A glutamate on one strand of the target is the hub of this site: the starting binder reaches it from both its N-terminal loop and its helix. The target is a DUF4265 domain-containing protein from Catellatospora, and the partner is a 63-residue minibinder.

Target sequence: MFELDEDPNRIALAYREEDGQVFREIVAARRLPGGLIELLSSPGLVMGCAEGDVIILEGMGFQVVRRGPNLCVQAYADPQFTDEVIDRFTAAFAGIGGRVDAPEHRQFVVVTVAADAGTGAVEAIMEELAAGVPGLEWQFGNAAH

Starting binder: RSRRVEDPEVSEQRRRFLRRVRALVADLPLNSAYVEGDLHIYKDENGDLYISSEPIDGFPIIV

Backbone model:
């Protein structure tokens, strides 16, 4: 394991695929006293957390010690999202204050939205978007919803 | 076809992306990085793969 001596603004969150391959997703974060870490973005691949959660690292995993105010949606397309689809995500979530993050490689999209907007509102938006995007798969990233 | 997935392990598109990542770096030496656009992948000394949409230049991340 390496130490990132000079970057207090990122952490790596690990997950293991069924074949044993370990992936580590780099996520924006703020380090807090006592080994606490506040997530400053929602992961696109790692499950169980979202922007605003406070976590502590435990072994290769983490524990959410304080749930933040956000839900996140993780969405995937093949071979990638188009700019037109990203614009449609952005427009659709703007009405409930959702923020859309899409890396330039366009392999996934992450939406962060206040949890008090309700899962029903998010589900309705995603169903509408999915109707226009062949092959779209999506889930909530930070809850068993 | 488009759908909601309740379990990320059954998401074919997520699995396809991760398989593509592994294929891109199959021959990458340990402790080396691969970059394609803003897709940054670092293979550490154990063969673990770090994925970032920002540069990992010059140092690995501690978990």
């Amino acid at each position: 394991m390496f130490e990132l001596d000079e970057d207090p603004n990122r952490i790596a969150l690990a997950y293991r695929e069924e074949d044993g391959q370990v992936f580590r997703e780099i996520v924006a974060a703020r380090r807090l006293p006592g080994g606490l870490i506040e997530l400053l973005s929602s992961p696109g691949l790692v499950m169980g957390c979202a922007e605003g959660d406070v976590i502590i690292l435990e072994g290769m995993g983490f524990q959410v010690v304080r749930r933040g105010p956000n839900l996140c949606v993780q969405a995937y397309a093949d071979p990638q999202f188009t700019d037109e689809v990203i614009d449609r995500f952005t427009a659709a979530f703007a009405g409930i204050g959702g923020r859309v993050d899409a890396p330039e490689h366009r392999q996934f999209v992450v939406v962060t939205v206040a949890a008090d907007a309700g899962t029903g509102a998010v589900e309705a938006i995603m169903e509408e978007l999915a109707a226009g995007v062949p092959g779209l798969e999506w889930q909530f990233g930070n809850a068993a919803h | 076809r488009s759908r909601r997935v309740e379990d990320p392990e059954v998401s074919e598109q997520r699995r396809r992306f991760l398989r593509r990542v592994r294929a891109l770096v199959a021959d990458l030496p340990l402790n080396s990085a691969y970059v394609e656009g803003d897709l940054h992948i670092y293979k550490d000394e154990n063969g673990d793969l770090y994925i970032s949409s920002e540069p990992i230049d010059g140092f690995p991340i501690i978990v």

That glutamate is E137. Further along the site, a binder strand pairs with the target strand running from V22 to I26. All structures here are computed, and each effect on binding is a judgment from a prediction model's scoring of the interface, not a measurement. Each mutant is compared with the parent sequence, the best design so far. Mutated residues are the binder's, and the residues they contact are the target's.

What does S2G/Q13N do? In the N-terminal loop, S2 hydrogen-bonds to the backbone of A130, V133, G135 and L136. On the helix, Q13 rests against Y76, A77, D78 and E137 and bonds to the G135 backbone.

Result: The predicted effect is positive, and this mutant becomes the parent sequence. G2 bonds backbone to backbone with A130 and V133, while N13 adds a hydrogen bond to the Y76 backbone. Smaller residues may fit more closely here, though neither mutation can be credited alone.

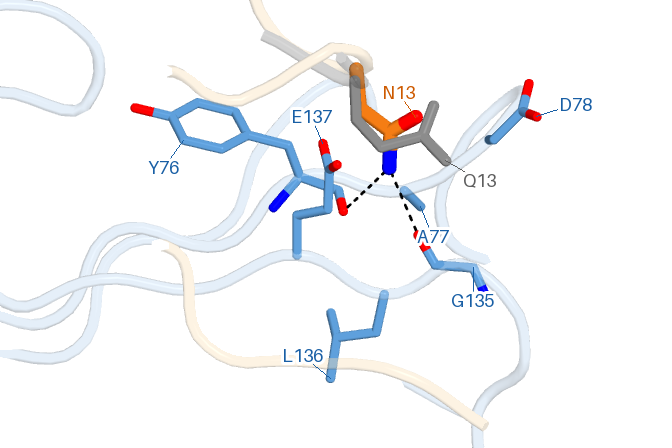
Q13N among target Y76, A77, D78 and G135 to E137, with the old side chain gray, the new one orange and the target blue. Here and below, any dashes link polar atoms that lie close in one sampled model; a bond that most other predictions lack is treated as absent in the text.

How does R1M/P60E compare? Near opposite ends of the binder, R1 lies against A131 and P60 against F2.

Result: It is inferior by the score. M1 only grazes the stretch around A131, and E60 has no lasting contact. Replacing a nonpolar ring with a charge beside target F2 may contribute.

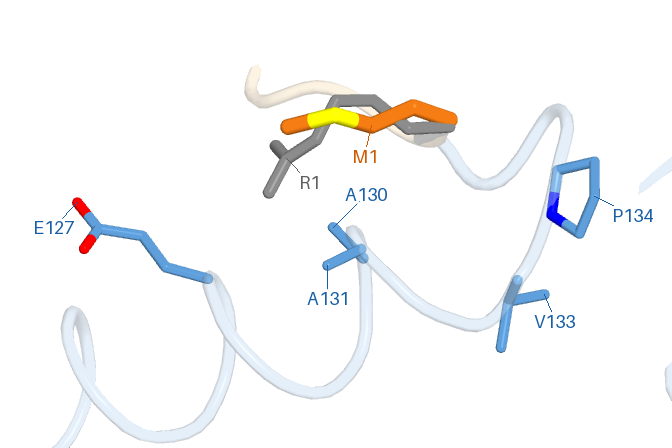
R1M near target A130, A131, V133 and P134.

What about R1M/L18V? R1 touches A131, and the helix residue L18 contacts Y15, E17 and F23.

Result: The predicted effect is negative. M1 keeps A131, but V18 reaches only E17. Valine may be too short for the aromatic rings, although R1M, shared with the previous mutant, could also be responsible.

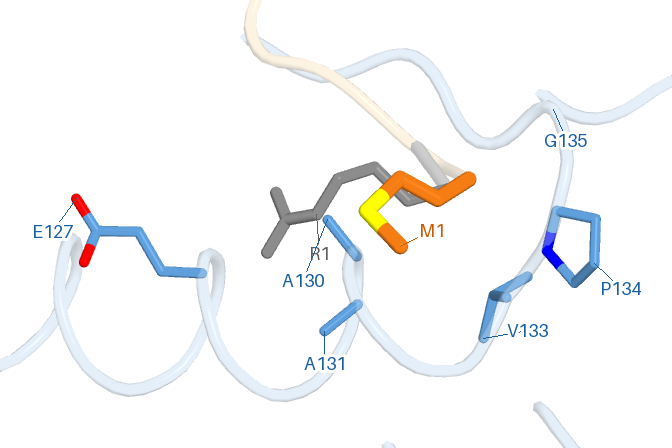
R1M beside target A130, A131 and V133 to G135.

What follows from G2A/I61V? G2 makes backbone bonds with A130 and V133, while I61 has no stable target contact.

Result: The mutant is inferior by the score. A2 leans on A130 and L136 but loses those bonds, and V61 stays out of contact. Glycine probably allows a close backbone approach that even a methyl group disturbs.

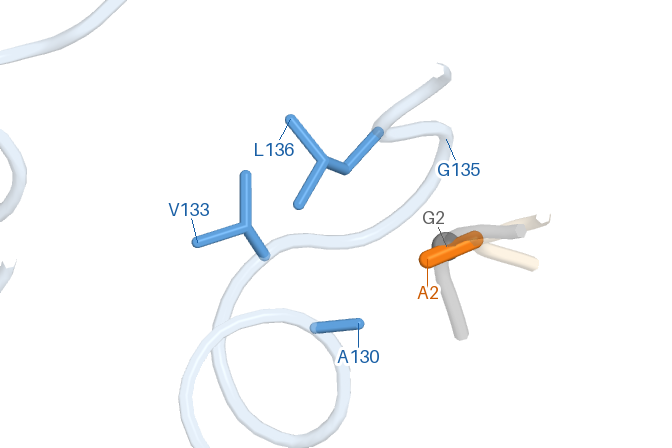
G2A next to target A130, V133, G135 and L136.

How does R4Y/I61V fare? The loop residue R4 forms a salt bridge with E123 and lies against W138 and F140. I61 sits away from the interface.

Result: Here the predicted effect is negative. Y4 touches W138 and Q139, losing E123 and F140, and V61 gains no partner. Tyrosine offers a ring but no charge, so the missing salt bridge is a likely cause.

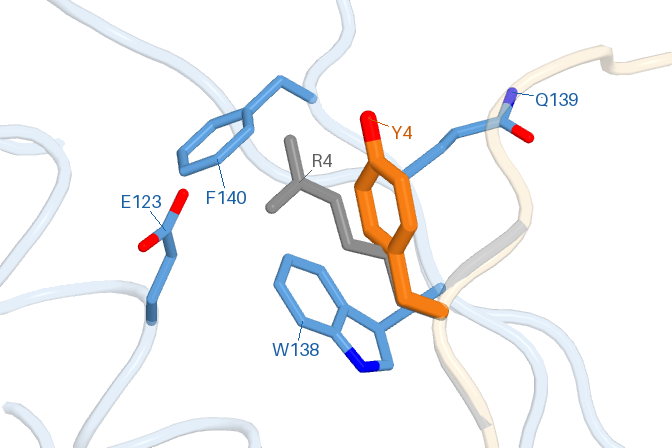
R4Y with target E123, W138, Q139 and F140.

What happens with F17Y/Y50T? F17, on the helix, nestles against L45, Q107 and F108. Y50, on the pairing strand, covers A12, R24 and I26 and hydrogen-bonds to R24.

Result: The score is about level, so the parent sequence stays. Y17 keeps the old contacts and adds H105. T50 gives up A12 and the hydrogen bond, but retains R24 and I26 and touches F2. Both swaps seem tolerated, unless their effects cancel.

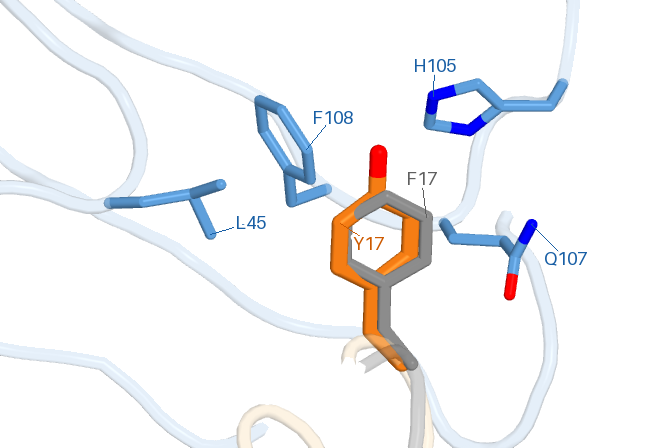
F17Y among target L45, H105, Q107 and F108.

What does R4Q/E45G change? R4 contacts E123, W138 and F140, whereas the loop residue E45 just brushes M1.

Result: This pair is inferior by the score. Q4 retains only W138, and G45 has no steady partner. As with tyrosine, a neutral residue at position 4 forfeits E123 and F140, which suggests that arginine's charge and reach matter.

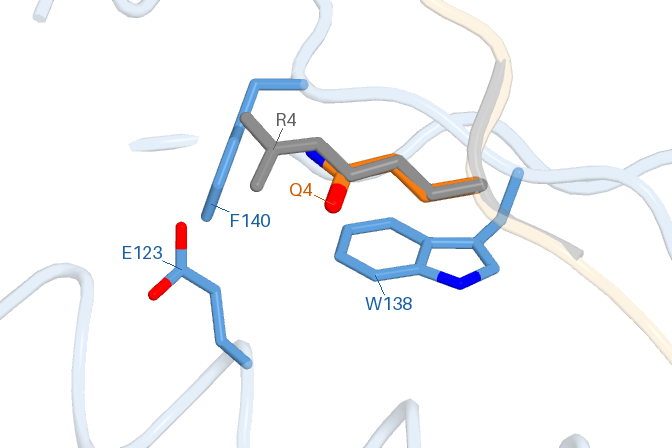
R4Q with target E123, W138 and F140.

How does Y50T/S53H compare? Y50 contacts A12, R24 and I26, and S53, in the loop just past the strand, touches P103.

Result: It is superior by the score and becomes the parent sequence. T50 holds R24 and I26. H53 keeps P103, reaches F108 and hydrogen-bonds to H105. Since Y50T brought no gain alongside F17Y, the larger, polar ring of histidine is the likelier source, though it is not tested alone.

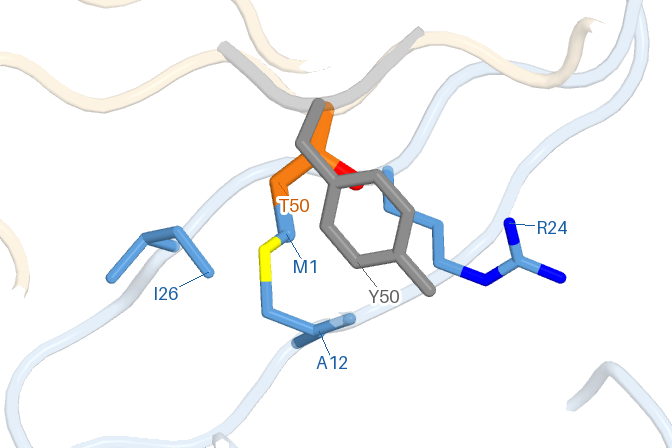
Y50T near target M1, A12, R24 and I26.

What comes of R4Y/L49F? R4 bridges to E123 and rests on W138 and F140. On the pairing strand, L49 lies against Q21 and F23 and makes backbone bonds with V22 and R24.

Result: The predicted effect is negative. Y4 again loses the salt bridge. F49 loses Q21 and the V22 bond, and binder R22 parts from target D19. The bulky ring may pry up this end of the strand, but R4Y could explain the outcome by itself.

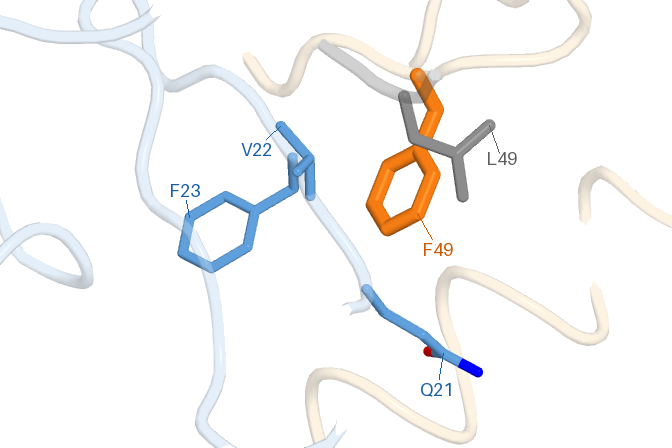
L49F beside target Q21, V22 and F23.

And D38R/L49Y? The loop residue D38 touches P103 and bonds to the backbone of E104, close to that residue's like charge. L49 sits along Q21 to R24.

Result: By the score, this mutant is inferior. R38 stays on E104 but forms no salt bridge and loses P103. Y49 sheds the same contacts as F49, strengthening the inference that aromatic rings fit poorly there.

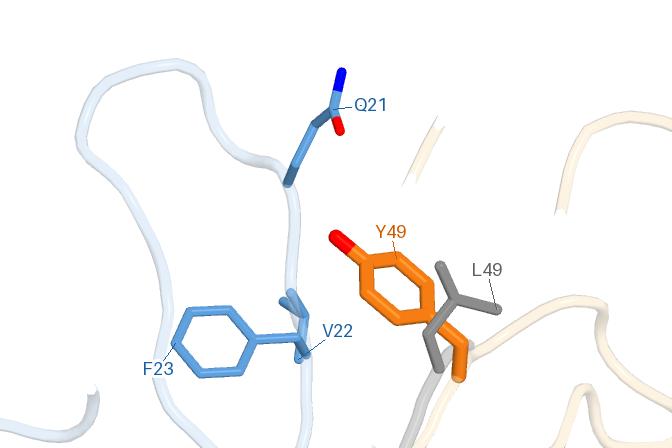
L49Y beside target Q21, V22 and F23.

What does V10S/N13L do? The loop residue V10 hardly meets E137. N13 sits against Y76, A77, D78 and E137, with hydrogen bonds to the backbone of Y76, A77 and G135.

Result: The predicted effect is neutral, and the parent sequence is kept. S10 remains marginal. L13 loses those hydrogen bonds yet fills the same space and keeps its backbone bond to E137, so nonpolar packing may compensate.

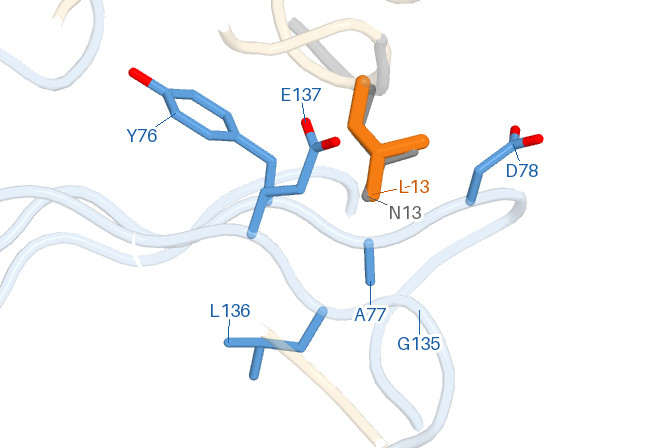
N13L among target Y76, A77, D78 and G135 to E137.

How does N13G/L39G fare? N13 occupies the space between Y76, A77, D78 and E137, and the strand residue L39 leans on H105.

Result: The predicted effect is negative. G13 keeps only its backbone bond to E137, and G39 leaves H105. Lost packing is a plausible cause, and glycine may also loosen the helix and the strand.

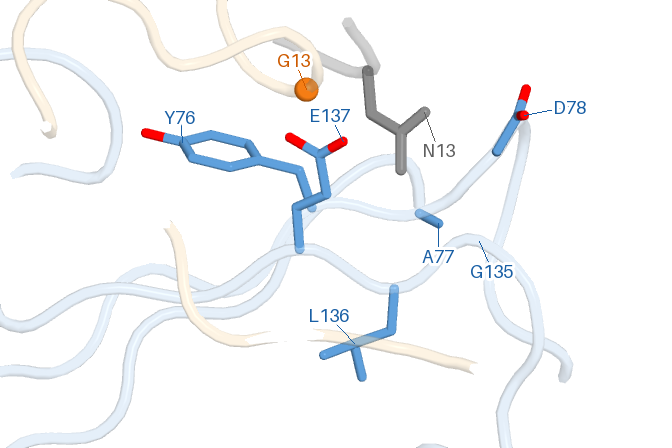
N13G among target Y76, A77, D78 and G135 to E137.

What follows from P8S/D48Y? P8, in the N-terminal loop, touches M47 and Q139. D48, on the pairing strand, touches V22 and forms a salt bridge with R24.

Result: The score barely moves, and neither mutation is kept. S8 has no lasting contact, and Y48 retains only V22. The lost contacts appear dispensable, or are offset as binder S11 settles against target Y76 and E137.

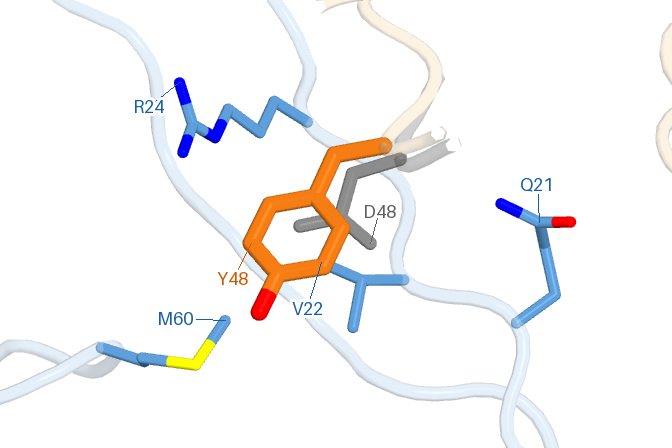
D48Y near target Q21, V22, R24 and M60.

What happens with S52N/E54D? S52 rests on I26 at the end of the strand, and E54, in the following loop, skims R10.

Result: The mutant is inferior by the score. N52 and D54 keep the same contacts, which leaves the drop unexplained at those positions. Nearby, however, binder P55 loses its backbone bond to target R10 and binder I56 leaves target I26, suggesting that the loop shifts.

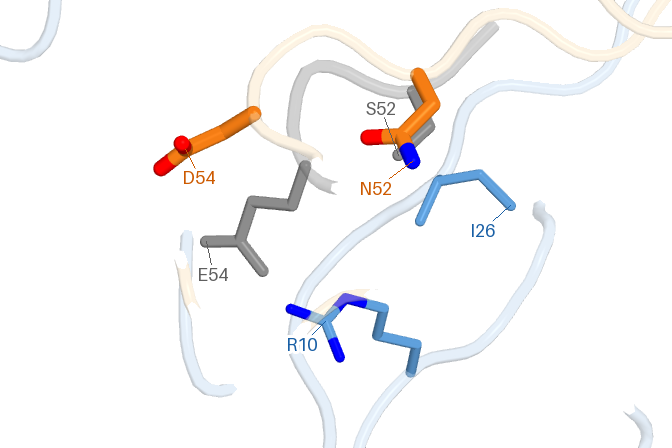
S52N and E54D with target R10 and I26.

How does R22Q/D48E compare? The helix residue R22 forms a salt bridge with D19 and touches Q21 and F23. D48 contacts V22 and bridges to R24.

Result: No clear change is predicted, so the parent sequence stands. Q22 hydrogen-bonds to D19 and Q21 and stays on F23, while E48 reproduces the aspartate's contacts. Hydrogen bonds seem an adequate substitute for the D19 salt bridge.

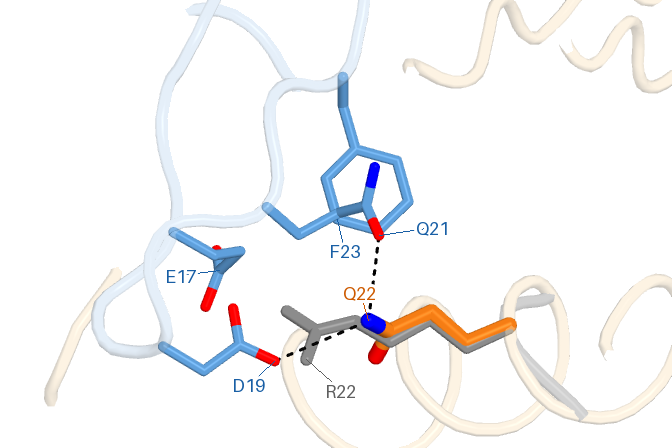
R22Q near target E17, D19, Q21 and F23.

What about R1Q/F17L? R1 now only grazes the stretch from A130 to G135, and F17 contacts L45, H105, Q107 and F108.

Result: The score is much the same, and the parent sequence is unchanged. Q1 is equally peripheral. L17 keeps L45 and Q107 but loses H105 and F108, so a sizable hydrophobic side chain may suffice without being aromatic.

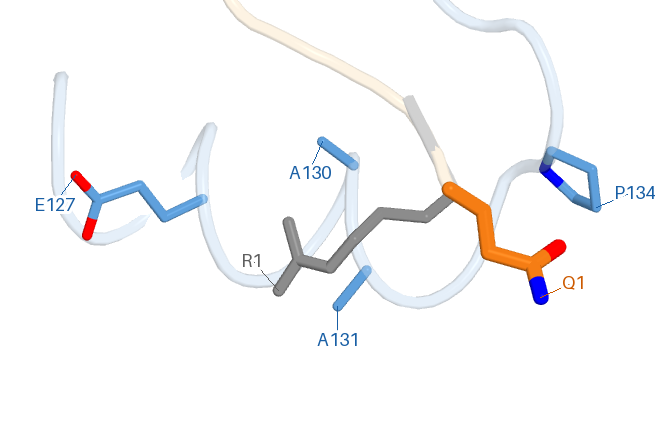
R1Q near target E127, A130, A131 and P134.

What does V5Y/T50D change? The loop residue V5 lies against E137 and Q139 and pairs its backbone with W138. T50 rests on R24 and I26.

Result: The predicted effect is negative. Y5 loses Q139, while D50 keeps its contacts and gains a salt bridge with R24. Valine and threonine both favor an extended backbone, and losing that preference may outweigh the new charge pair. The two mutations cannot be separated.

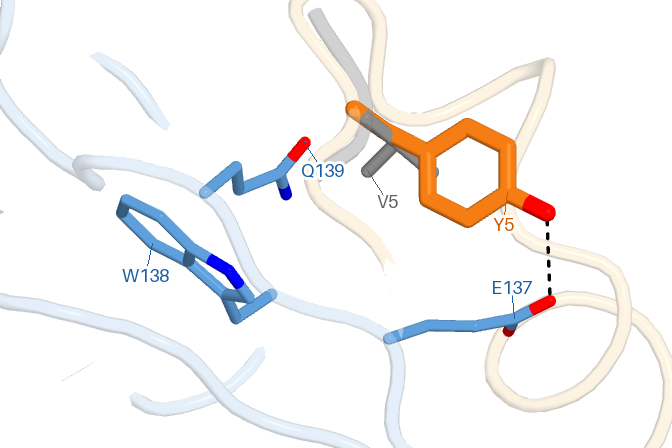
V5Y beside target E137, W138 and Q139.

The best design overall carries S2G/Q13N/Y50T/S53H. It is superior to the starting binder by the score, and its interface is predicted with confidence.

Final binder: RGRRVEDPEVSENRRRFLRRVRALVADLPLNSAYVEGDLHIYKDENGDLTISHEPIDGFPIIV

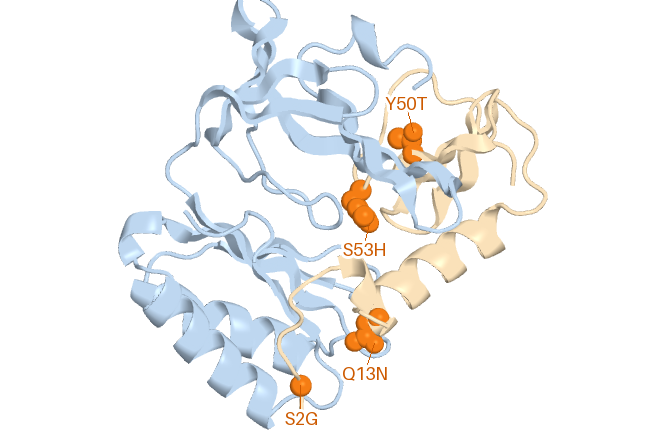
The final complex, with the target pale blue, the binder pale orange and the side chains that differ from the start as orange spheres.

For this target, the predictions favor a binder anchored by backbone pairing in two places: binder residues 2 to 5 against target A130, V133, L136 and W138, and binder L49 and I51 along target V22 to I26. In the first stretch they favor glycine at position 2, arginine at 4 for target E123, W138 and F140, and valine at 5. Binder R3 and S11 engage target E137, although neither is varied here.

On the helix, the predictions favor a medium-sized residue such as asparagine or leucine at 13, a sizable hydrophobic or aromatic one at 17, and probably leucine at 18 for target F23. Along and just past the pairing strand, they favor leucine at 49, threonine or tyrosine at 50, and histidine at 53 for target P103, H105 and F108. Binder positions 8, 10, 22 and 48 look more forgiving.

Because mutations come in pairs, the cautions are inferences. The predictions argue against a neutral residue at 4, aromatic rings at 49, methionine at 1, glycine at 13 and 39 together, and disturbing the loop after position 52. An added salt bridge is no guarantee of better predicted binding.